Scientist: The target is a DUF1858 domain-containing protein from Chloroflexota, possibly just one domain of it. The site is a methionine-rich surface of helices and loops, and the binder is a nanobody.

Target sequence: MAFSINSKLGDLIANEQAKAVLEKHLPGMSTHPQLAMAKGMTLKMIAAFPQAGLSPDKLKAIDEDLQKIA

Starting nanobody: QVQLVESGGGLVQAGGSLTLSCVASGRISSANIMGWFRQAPGKEREFVAAIPISGSRTNYADSVKGRFTISRDDAKNTVYLQMNSLKPEETAVYYCAAIAVSSRDEGFFFEFYWGQGTQVTVSS

Here is the predicted structure of the unmutated complex.
């Protein structure tokens, strides 16, 4: 399954390779206490808010790493 | 203190439509996203739709795309969910949520604020 910043967080956490990408760039995200409620949201939606602190460069790096997963 | 009050739920026949409303009040200045979630009996609360407070990019669960529309009226601090072509399996309590997203040193943090919920029942 192809992964990107448009993938739901729940799908990213369910795949060990995608989860590792999230932990590389966003340490602690896969164990976030509120993650269960956020599983239907995407990184792209979250990054639309400056308060999330997801710079365009970080988001691009995450997306590139996710696309490398077969 | 954040208060979210849902309204517009009720009984509707399959194929019908309902509009849900959520009025937000109190200290919501830290919330960046408003959304709708639903929970059927015996199931986990699931994401339905979200809209940013300061933008127009909406996000929908795949199961509702093309049938549901989230929108907002900033002057009234109100978020709407227009639900069309309703199916019996969409019977659930629908919750309005205000979602605060803030940065951490190497990530971000979610905090959820929930309304009481409004029952939607879709009869076959």
């Amino acid at each position: 399954m192809a992964f990107s910043i448009n993938s739901k967080l729940g799908d990213l956490i369910a795949n060990e390779q995608a989860k590792a990408v999230l932990e590389k760039h966003l340490p602690g995200m896969s164990t976030h206490p509120q993650l269960a409620m956020a599983k239907g949201m995407t990184l792209k939606m979250i990054a639309a808010f400056p308060q999330a602190g997801l710079s365009p460069d970080k988001l691009k790096a995450i997306d590139e790493d996710l696309q490398k997963i077969a | 203190q954040v208060q979210l009050v849902e309204s517009g739920g009720g009984l509707v026949q399959a194929g019908g439509s309902l509009t849900l409303s959520c009025v937000a009040s109190g200290r919501i200045s830290s919330a960046n996203i408003m959304g709708w979630f639903r929970q059927a009996p015996g199931k986990e609360r699931e994401f339905v739709a979200a809209i940013p407070i300061s933008g127009s990019r909406t996000n929908y669960a795949d199961s509702v795309k093309g049938r549901f529309t989230i929108s907002r009226d900033d002057a009234k601090n109100t978020v709407y969910l227009q639900m069309n072509s309703l199916k019996p399996e969409e019977t659930a309590v629908y919750y309005c949520a205000a979602i605060a997203v803030s940065s951490r040193d190497e990530g971000f943090f979610f905090e959820f604020y929930w309304g009481q919920g409004t029952q939607v029942t879709v009869s076959s």

Colleague: Every structure and every mutation's effect here comes from a computed prediction, not a measurement. Numbering runs sequentially along each chain, without an antibody scheme. Mutated residues are always the binder's, and the residues they touch are the target's.

Scientist: The first step is N59K/S102T/F109Y/F110P, in CDR2 and CDR3. The starting design has no reliable placement on the target, so its contacts are unknown. Is this variant a stronger binder?

Colleague: No, it's predicted to be weaker. It can't be placed reliably either, so contacts offer no explanation. The starting design stays.

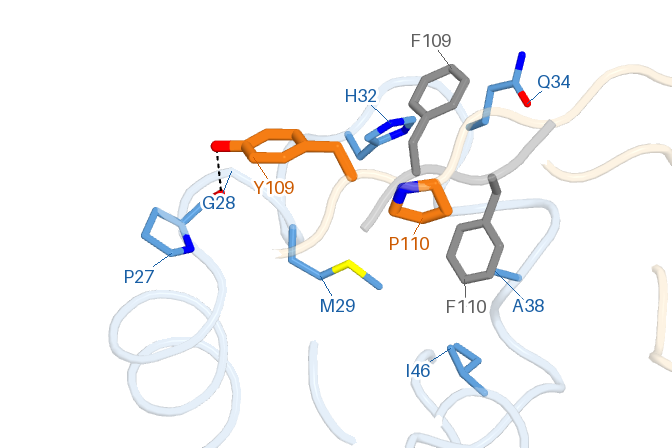
F110P and F109Y near target Met29, His32 and Gln34, with old side chains gray, new ones orange and target residues blue. These views use one predicted model apiece and draw its polar contacts as dashes; the text counts only contacts that most of the models share.

Scientist: Characterise the effect of S103R/E106G/F110L, all in CDR3, on that starting design.

Colleague: Neutral: predicted binding is about the same, so nothing is kept. Leu110 makes a backbone hydrogen bond to target His32, Arg103 grazes Gln51 and Ala52, and Gly106 finds no lasting partner.

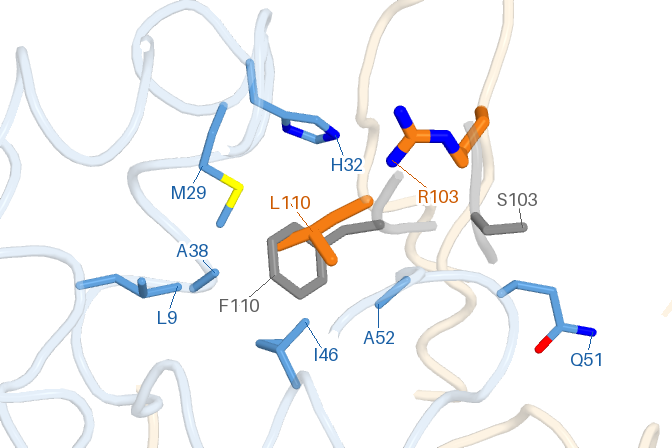
F110L and S103R near target His32, Gln51 and Ala52.

Scientist: Might you tell me if S103L/E106Y, also in CDR3, makes it a weaker binder?

Colleague: Not weaker; predicted stronger, in fact, and now the best design so far. Leu103 lies against target Leu54 and forms a backbone-to-backbone hydrogen bond with Ala52, which may anchor the loop. Tyr106 makes no consistent contact.

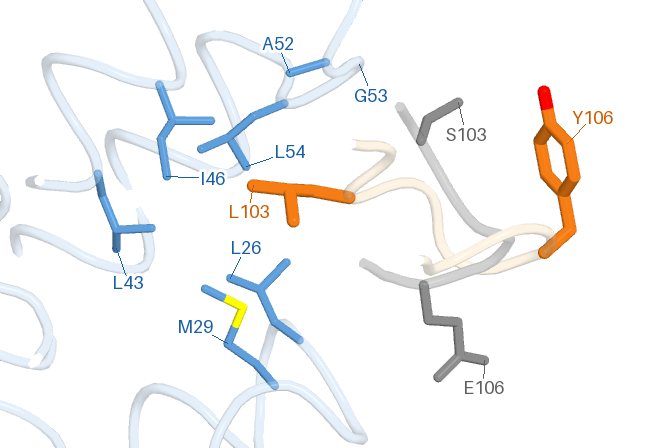
S103L and E106Y near target Ala52 and Leu54.

Scientist: In CDR3, Gly107 has no regular partner, Phe108 touches target Met29 and His32, and Phe110 meets His32, Leu35 and Ala38. Does G107R/F108Y/F110L hurt binding?

Colleague: No, it's predicted to help, and all three carry forward. The pose shifts. Tyr108 spreads over target Leu26, Pro27, Met29, Ala52 and Leu54, bonding backbone to backbone with Pro27. Leu110 keeps the backbone bond to His32, while Arg107 only skims the surface. Binder Ile33 gains target Met41 and Met45. Broader hydrophobic packing probably helps, though no single mutation can take the credit.

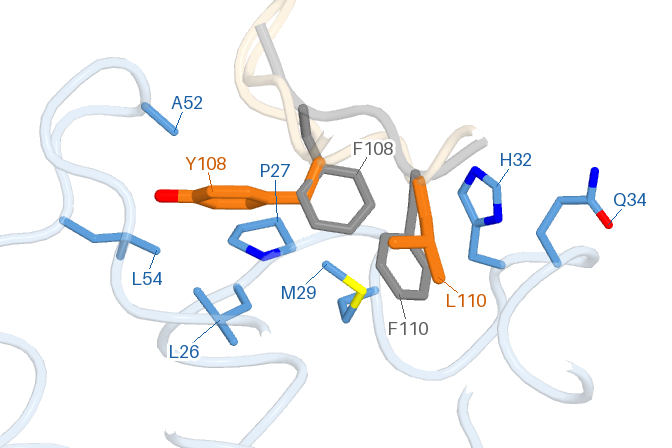
F108Y and F110L near target Leu26, Pro27, Met29 and His32.

Scientist: R57V/V101L/R107N/Y108L replaces Arg107 and Tyr108, along with CDR2's Arg57, beside target Lys44, and CDR3's Val101, against Phe49. Is binding up, down or flat?

Colleague: Down in the prediction, so the set is dropped. Val57 removes a positive charge near Lys44, Leu101 adds Ala52, and Asn107 brushes Pro27. But Leu108 retains only Met29, and losing the ring's broad coverage may outweigh any gains.

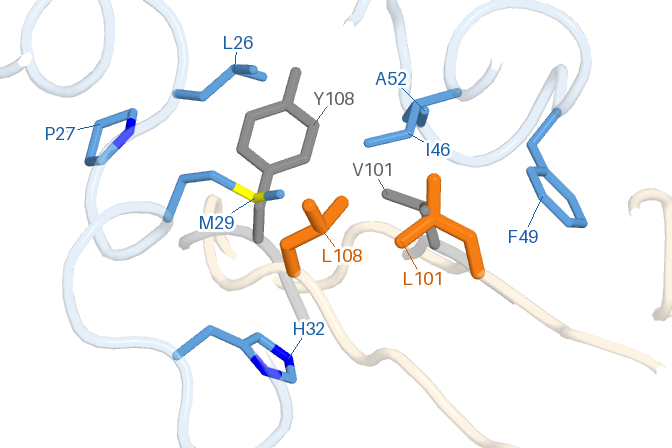
Y108L and V101L near target Pro27, Met29 and Phe49.

Scientist: CDR2's Ala50 rests on target Met45, Leu103 now only grazes Ala52, and Tyr108 covers the patch around Pro27. Is A50N/L103R/Y108I a stronger binder?

Colleague: No, it's predicted to be far weaker, with no dependable pose. Losing the ring or putting a polar amide against methionine could be responsible, but there are no contacts to check.

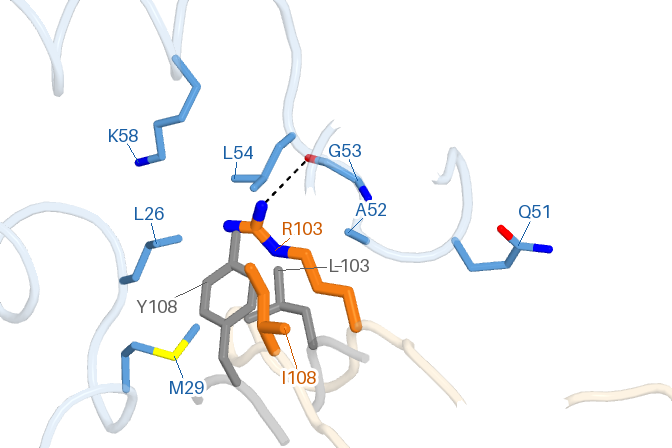
Y108I and L103R near target Leu26, Met29 and Ala52.

Scientist: Gly55 in CDR2 and Ser102 in CDR3 lack stable contacts, while Val101 touches target Phe49. Characterise G55S/V101L/S102M.

Colleague: Neutral: modelled binding hardly moves, and the set isn't kept. Ser55 and Met102 remain unengaged, and Leu101 trades Phe49 for Met29 and Ala52. Packing seems to be redistributed without improving.

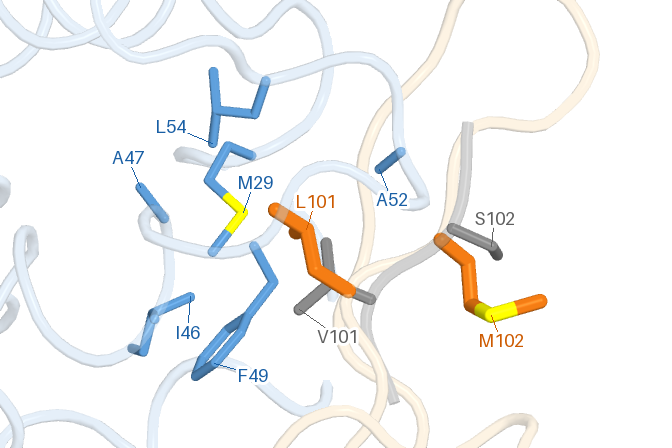
V101L and S102M near target Met29, Phe49 and Ala52.

Scientist: CDR1's Asn32 touches target Phe49 and hydrogen-bonds to Gln51. CDR2's Ile51 brushes Met45, Leu103 brushes Ala52, and Leu110 holds His32, Gln34 and Leu35. I wonder whether N32R/I51P/L103Y/L110E weakens binding.

Colleague: Yes, it's expected to be much weaker, and its placement becomes uncertain. Glutamate may bury a charge where leucine packs, and proline may distort CDR2's backbone, but neither is tested alone.

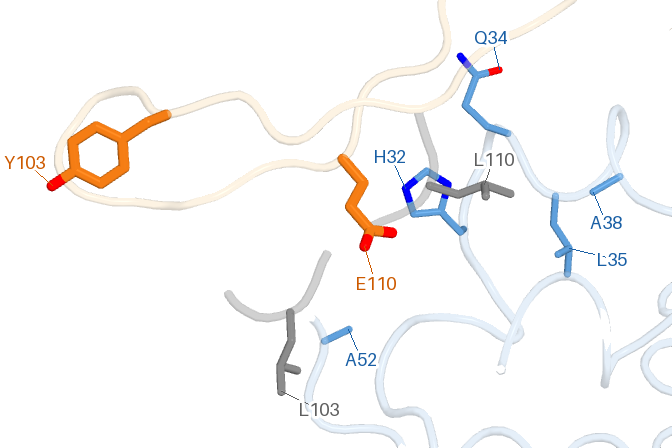
L110E and L103Y laid onto the earlier design's pose, near target His32, Leu35 and Ala52.

Scientist: CDR1's Ala31 has no lasting contact, and CDR3's Phe109 just reaches target His32. Does A31S/F109Y hurt binding?

Colleague: Yes, it's predicted to hurt. Ser31 skims Phe49 and Gln51, and Tyr109 settles against His32. However, binder Asn32 loses its packing with Phe49, and Ile33 loses Met41 and Met45. In this design, the small local gains apparently come at CDR1's expense.

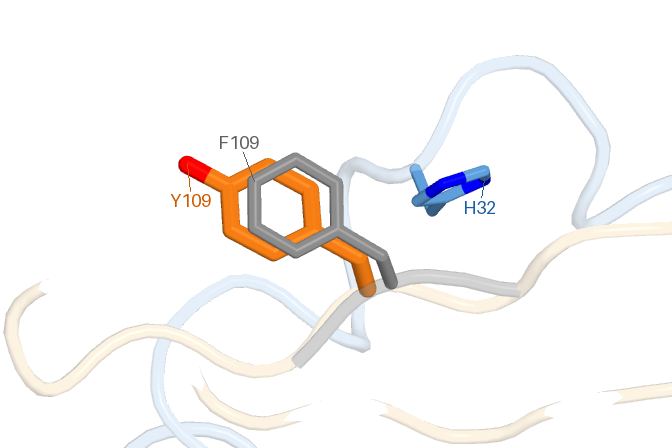
F109Y beside target His32.

Scientist: Next is N32G/R57Y/F109L/F112M. Asn32 meets target Phe49 and Gln51, Arg57 meets Lys44, Phe109 grazes His32, and CDR3's Phe112 covers Gln34, Met37 and Ala38. Up, down or flat?

Colleague: Down, as computed. Gly32 loses the Gln51 bond, and Met112 loses Ala38. Tyr57 reaches Met45 while binder Ala50 leaves it, and Leu109 still grazes His32. Several small losses may add up.

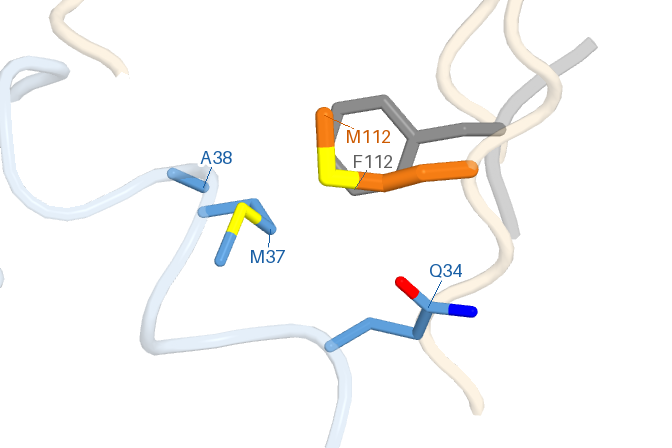
F112M near target Gln34, Met37 and Ala38.

Scientist: Back in CDR1, Ala31 is unengaged and Asn32 holds target Phe49 and Gln51. Is A31S/N32W a stronger binder?

Colleague: No, it's modelled as weaker. Ser31 touches Pro50 and takes over hydrogen bonding to Gln51, but Trp32 scarcely reaches Phe49. Binder Ile33, Ala50 and Tyr108 each lose some packing, suggesting that the pair fits poorly in these surroundings.

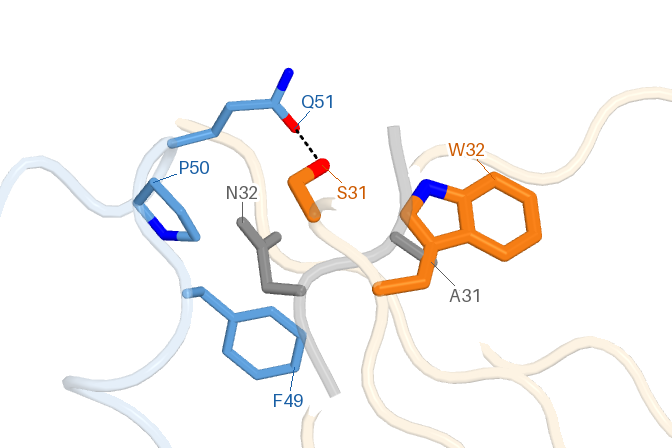
N32W and A31S near target Phe49, Pro50 and Gln51.

Scientist: CDR2's Asn59 bonds to target Thr42's backbone and touches Met45. Tyr108 covers the Pro27 patch, Phe109 skims His32, and Phe112 lies over Met37 and its neighbours. Characterise N59Y/Y108F/F109H/F112V.

Colleague: Strongly unfavourable: predicted binding suffers badly, and no trustworthy pose remains. Asn59's amide, Tyr108's hydroxyl and Phe112's ring all disappear, plausibly loosening several anchors at once.

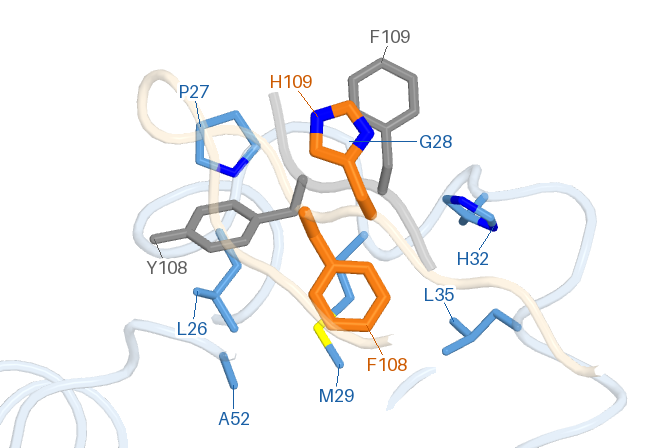
Y108F and F109H near target Pro27, Met29 and His32.

Scientist: CDR1's Ile33 nestles among target Met41, Met45, Ile46 and Phe49, with Tyr108 and Phe112 still at Pro27 and Met37. Could you tell me if I33L/Y108I/F112P weakens binding?

Colleague: Yes, greatly, according to the prediction, which can't settle on a placement. Removing both aromatic rings is a plausible cause, though the reshaped side chain at 33 could contribute.

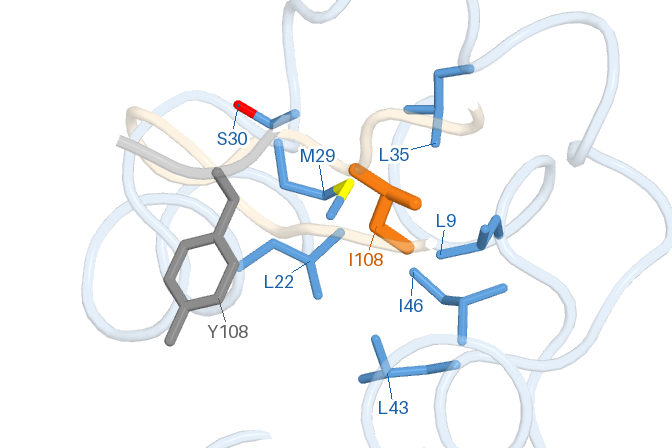
Y108I laid onto the earlier design's pose, near target Met29, Leu35 and Ile46.

Scientist: Asn32 contacts target Phe49 and Gln51, and Val101 contacts Phe49. Leu103 and Phe109 lightly touch Ala52 and His32, respectively. Does N32W/V101L/L103R/F109Y hurt binding?

Colleague: No, it helps in the prediction, giving a new best design so far. Leu101 spans Phe49, Gln51 and Ala52, while Trp32 and Tyr109 make only glancing contacts and Arg103 has no steady one. Binder Ile99 gains Phe49 and Ala31 gains Pro50, although Ile33 and Ala50 lose packing. A better fit around Phe49 may explain it. Each mutation also appears in an earlier set that brings no gain, so the combination seems to matter.

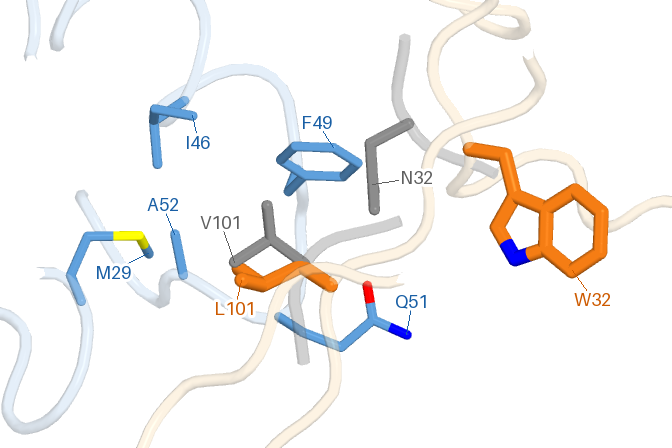
V101L and N32W near target Phe49, Gln51 and Ala52.

Scientist: T58Y/L101V/E111S shortens that leucine and changes CDR2's Thr58 and CDR3's Glu111, which brush target Met45 and Gln34. Up, down or flat?

Colleague: Sharply down, by prediction. Tyr58 and Ser111 keep those faint contacts, but Val101 reaches only Phe49. Binder Arg107 also loses a hydrogen bond to target Thr31, and Leu110 loses Phe49. That suggests leucine's reach matters here, without isolating it.

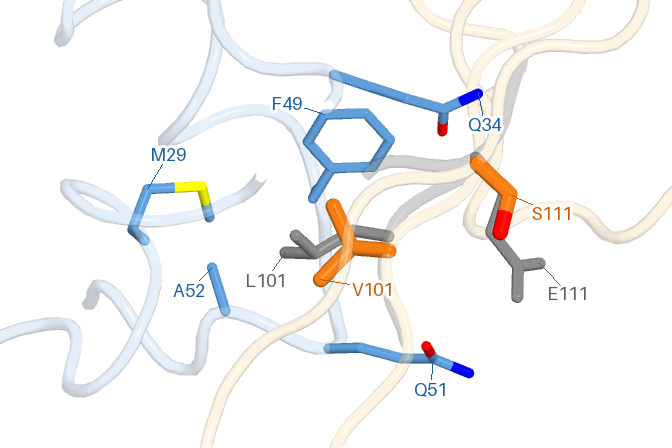
L101V and E111S near target Gln34, Phe49 and Ala52.

Scientist: Ala31 touches target Pro50, and Gly55 is unengaged. Arg57 bonds to Lys44's backbone but sits near its positive charge. Is A31S/G55S/R57V a stronger binder?

Colleague: Yes, predicted stronger, and all three are kept. Ser31 adds a hydrogen bond to Gln51, Ser55 stays unengaged, and Val57 grazes Met45, which binder Ala50 regains. The new bond and relief of charge repulsion could both contribute.

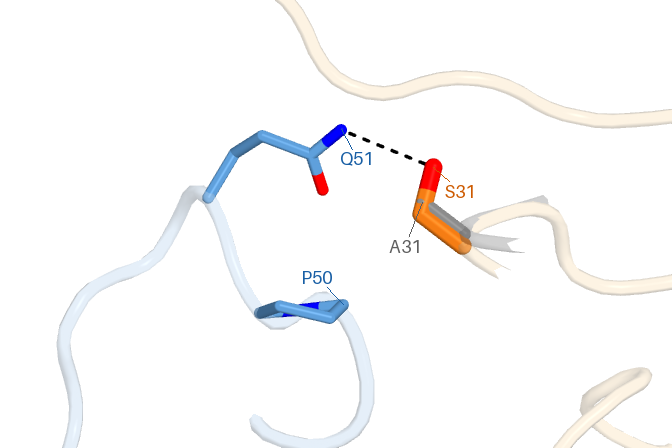
A31S beside target Pro50 and Gln51.

Scientist: Ile33 now rests against target Met45 and Phe49, and CDR3's Asp105 has no consistent partner. Characterise I33V/D105S.

Colleague: Unfavourable: computed binding suffers. Val33 keeps the same partners and Ser105 gains none, so the contacts don't explain the drop.

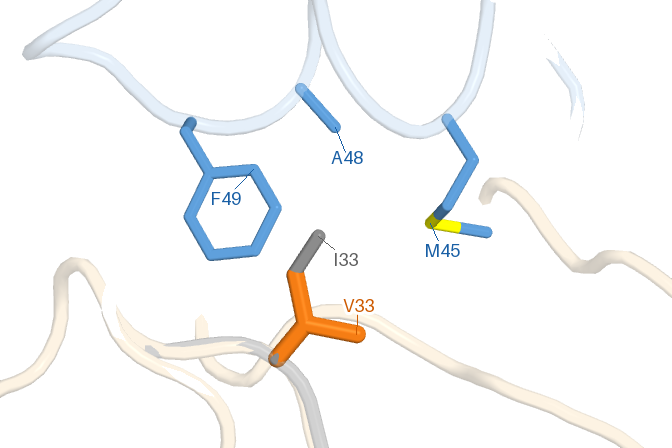
I33V near target Met45, Ala48 and Phe49.

Scientist: CDR2's Pro52 lies on target Met45 and Ala48, Asp105 is unengaged, and Tyr106 skims Pro27. I wonder if P52S/D105S/Y106G makes a weaker binder.

Colleague: Not weaker, just about equivalent in the prediction, and it isn't kept. Ser52 touches the same partners more lightly, Ser105 has none, and Gly106 still skims Pro27. These positions seem tolerant, which tentatively points to I33V for the previous drop.

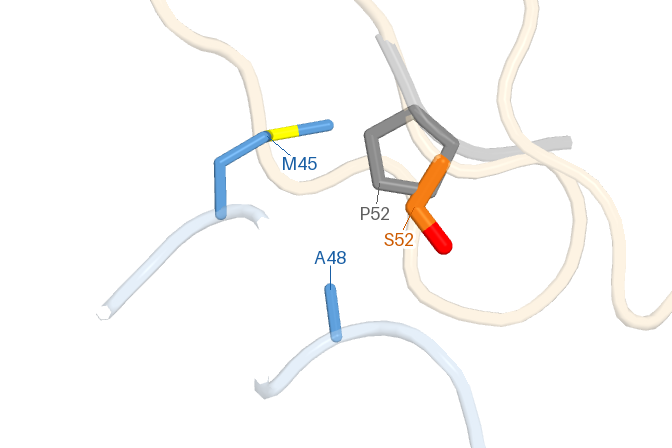
P52S near target Met45 and Ala48.

Scientist: Ile33 meets target Met45 and Phe49, and Arg107 touches Gly28 and bonds to Thr31. Tyr108 covers Leu26, Pro27 and Ala52, bonding to the backbones of the latter two. Does I33V/R107L/Y108I hurt binding?

Colleague: Yes, it's expected to hurt. Val33 keeps its partners, Leu107 moves against Pro27, and Ile108 touches Leu26 and Met29 while retaining the Pro27 bond. The bonds to Thr31 and Ala52 vanish, a likely cost of side chains with no polar groups.

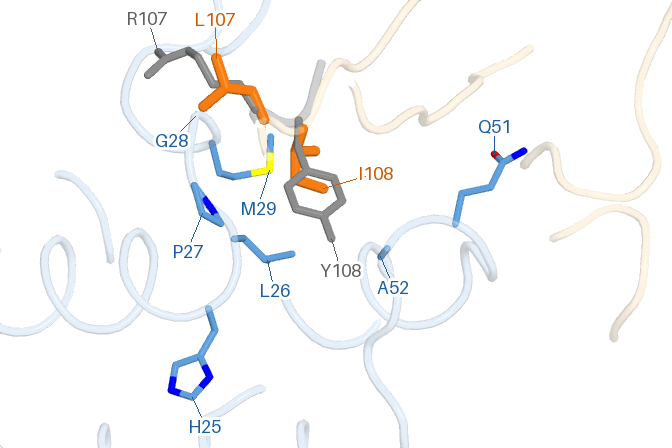
Y108I and R107L near target Leu26, Pro27, Met29 and Ala52.

Scientist: Which design is best overall?

Colleague: The one completed by A31S/G55S/R57V: QVQLVESGGGLVQAGGSLTLSCVASGRISSSWIMGWFRQAPGKEREFVAAIPISSSVTNYADSVKGRFTISRDDAKNTVYLQMNSLKPEETAVYYCAAIALSRRDYRYYLEFYWGQGTQVTVSS

Relative to the start, it carries A31S/N32W/G55S/R57V/V101L/S103R/E106Y/G107R/F108Y/F109Y/F110L. It's predicted to bind far better, with moderate confidence in the interface.

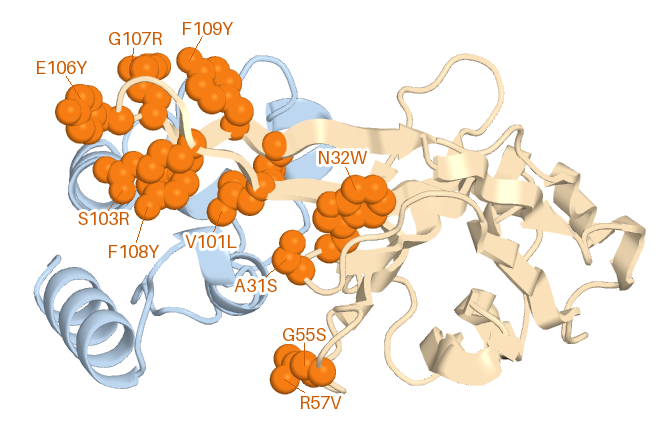
The final complex, with the target pale blue, the binder pale orange and side chains that differ from the start as orange spheres.

Scientist: So what does this target want from a binder?

Colleague: The predictions favour broad hydrophobic packing edged with hydrogen bonds. In CDR3, that means tyrosine at 108, whose ring and hydroxyl suit target Leu26, Pro27 and Ala52. It also means leucines at 101 and 110 around target Phe49, an arginine at 107 bonding to Thr31, and a phenylalanine at 112 over Gln34 and Met37.

Elsewhere, they favour isoleucine at 33 against target Met45 and Phe49, with small polar side chains, Ser31 and Asn59, bonding to Gln51 and Thr42. The framework takes part too, though no step tests it: binder Phe37, Arg45 and Trp114 surround target Met37, and binder Asp62 forms a salt bridge with Lys8.

They argue against replacing Tyr108, shortening the side chains at 33 or 101, putting a charge at 110, and perhaps placing a positive charge beside target Lys44. Since every step bundles mutations, these preferences are inferences, and a mutation in a losing set can still belong in a winning one.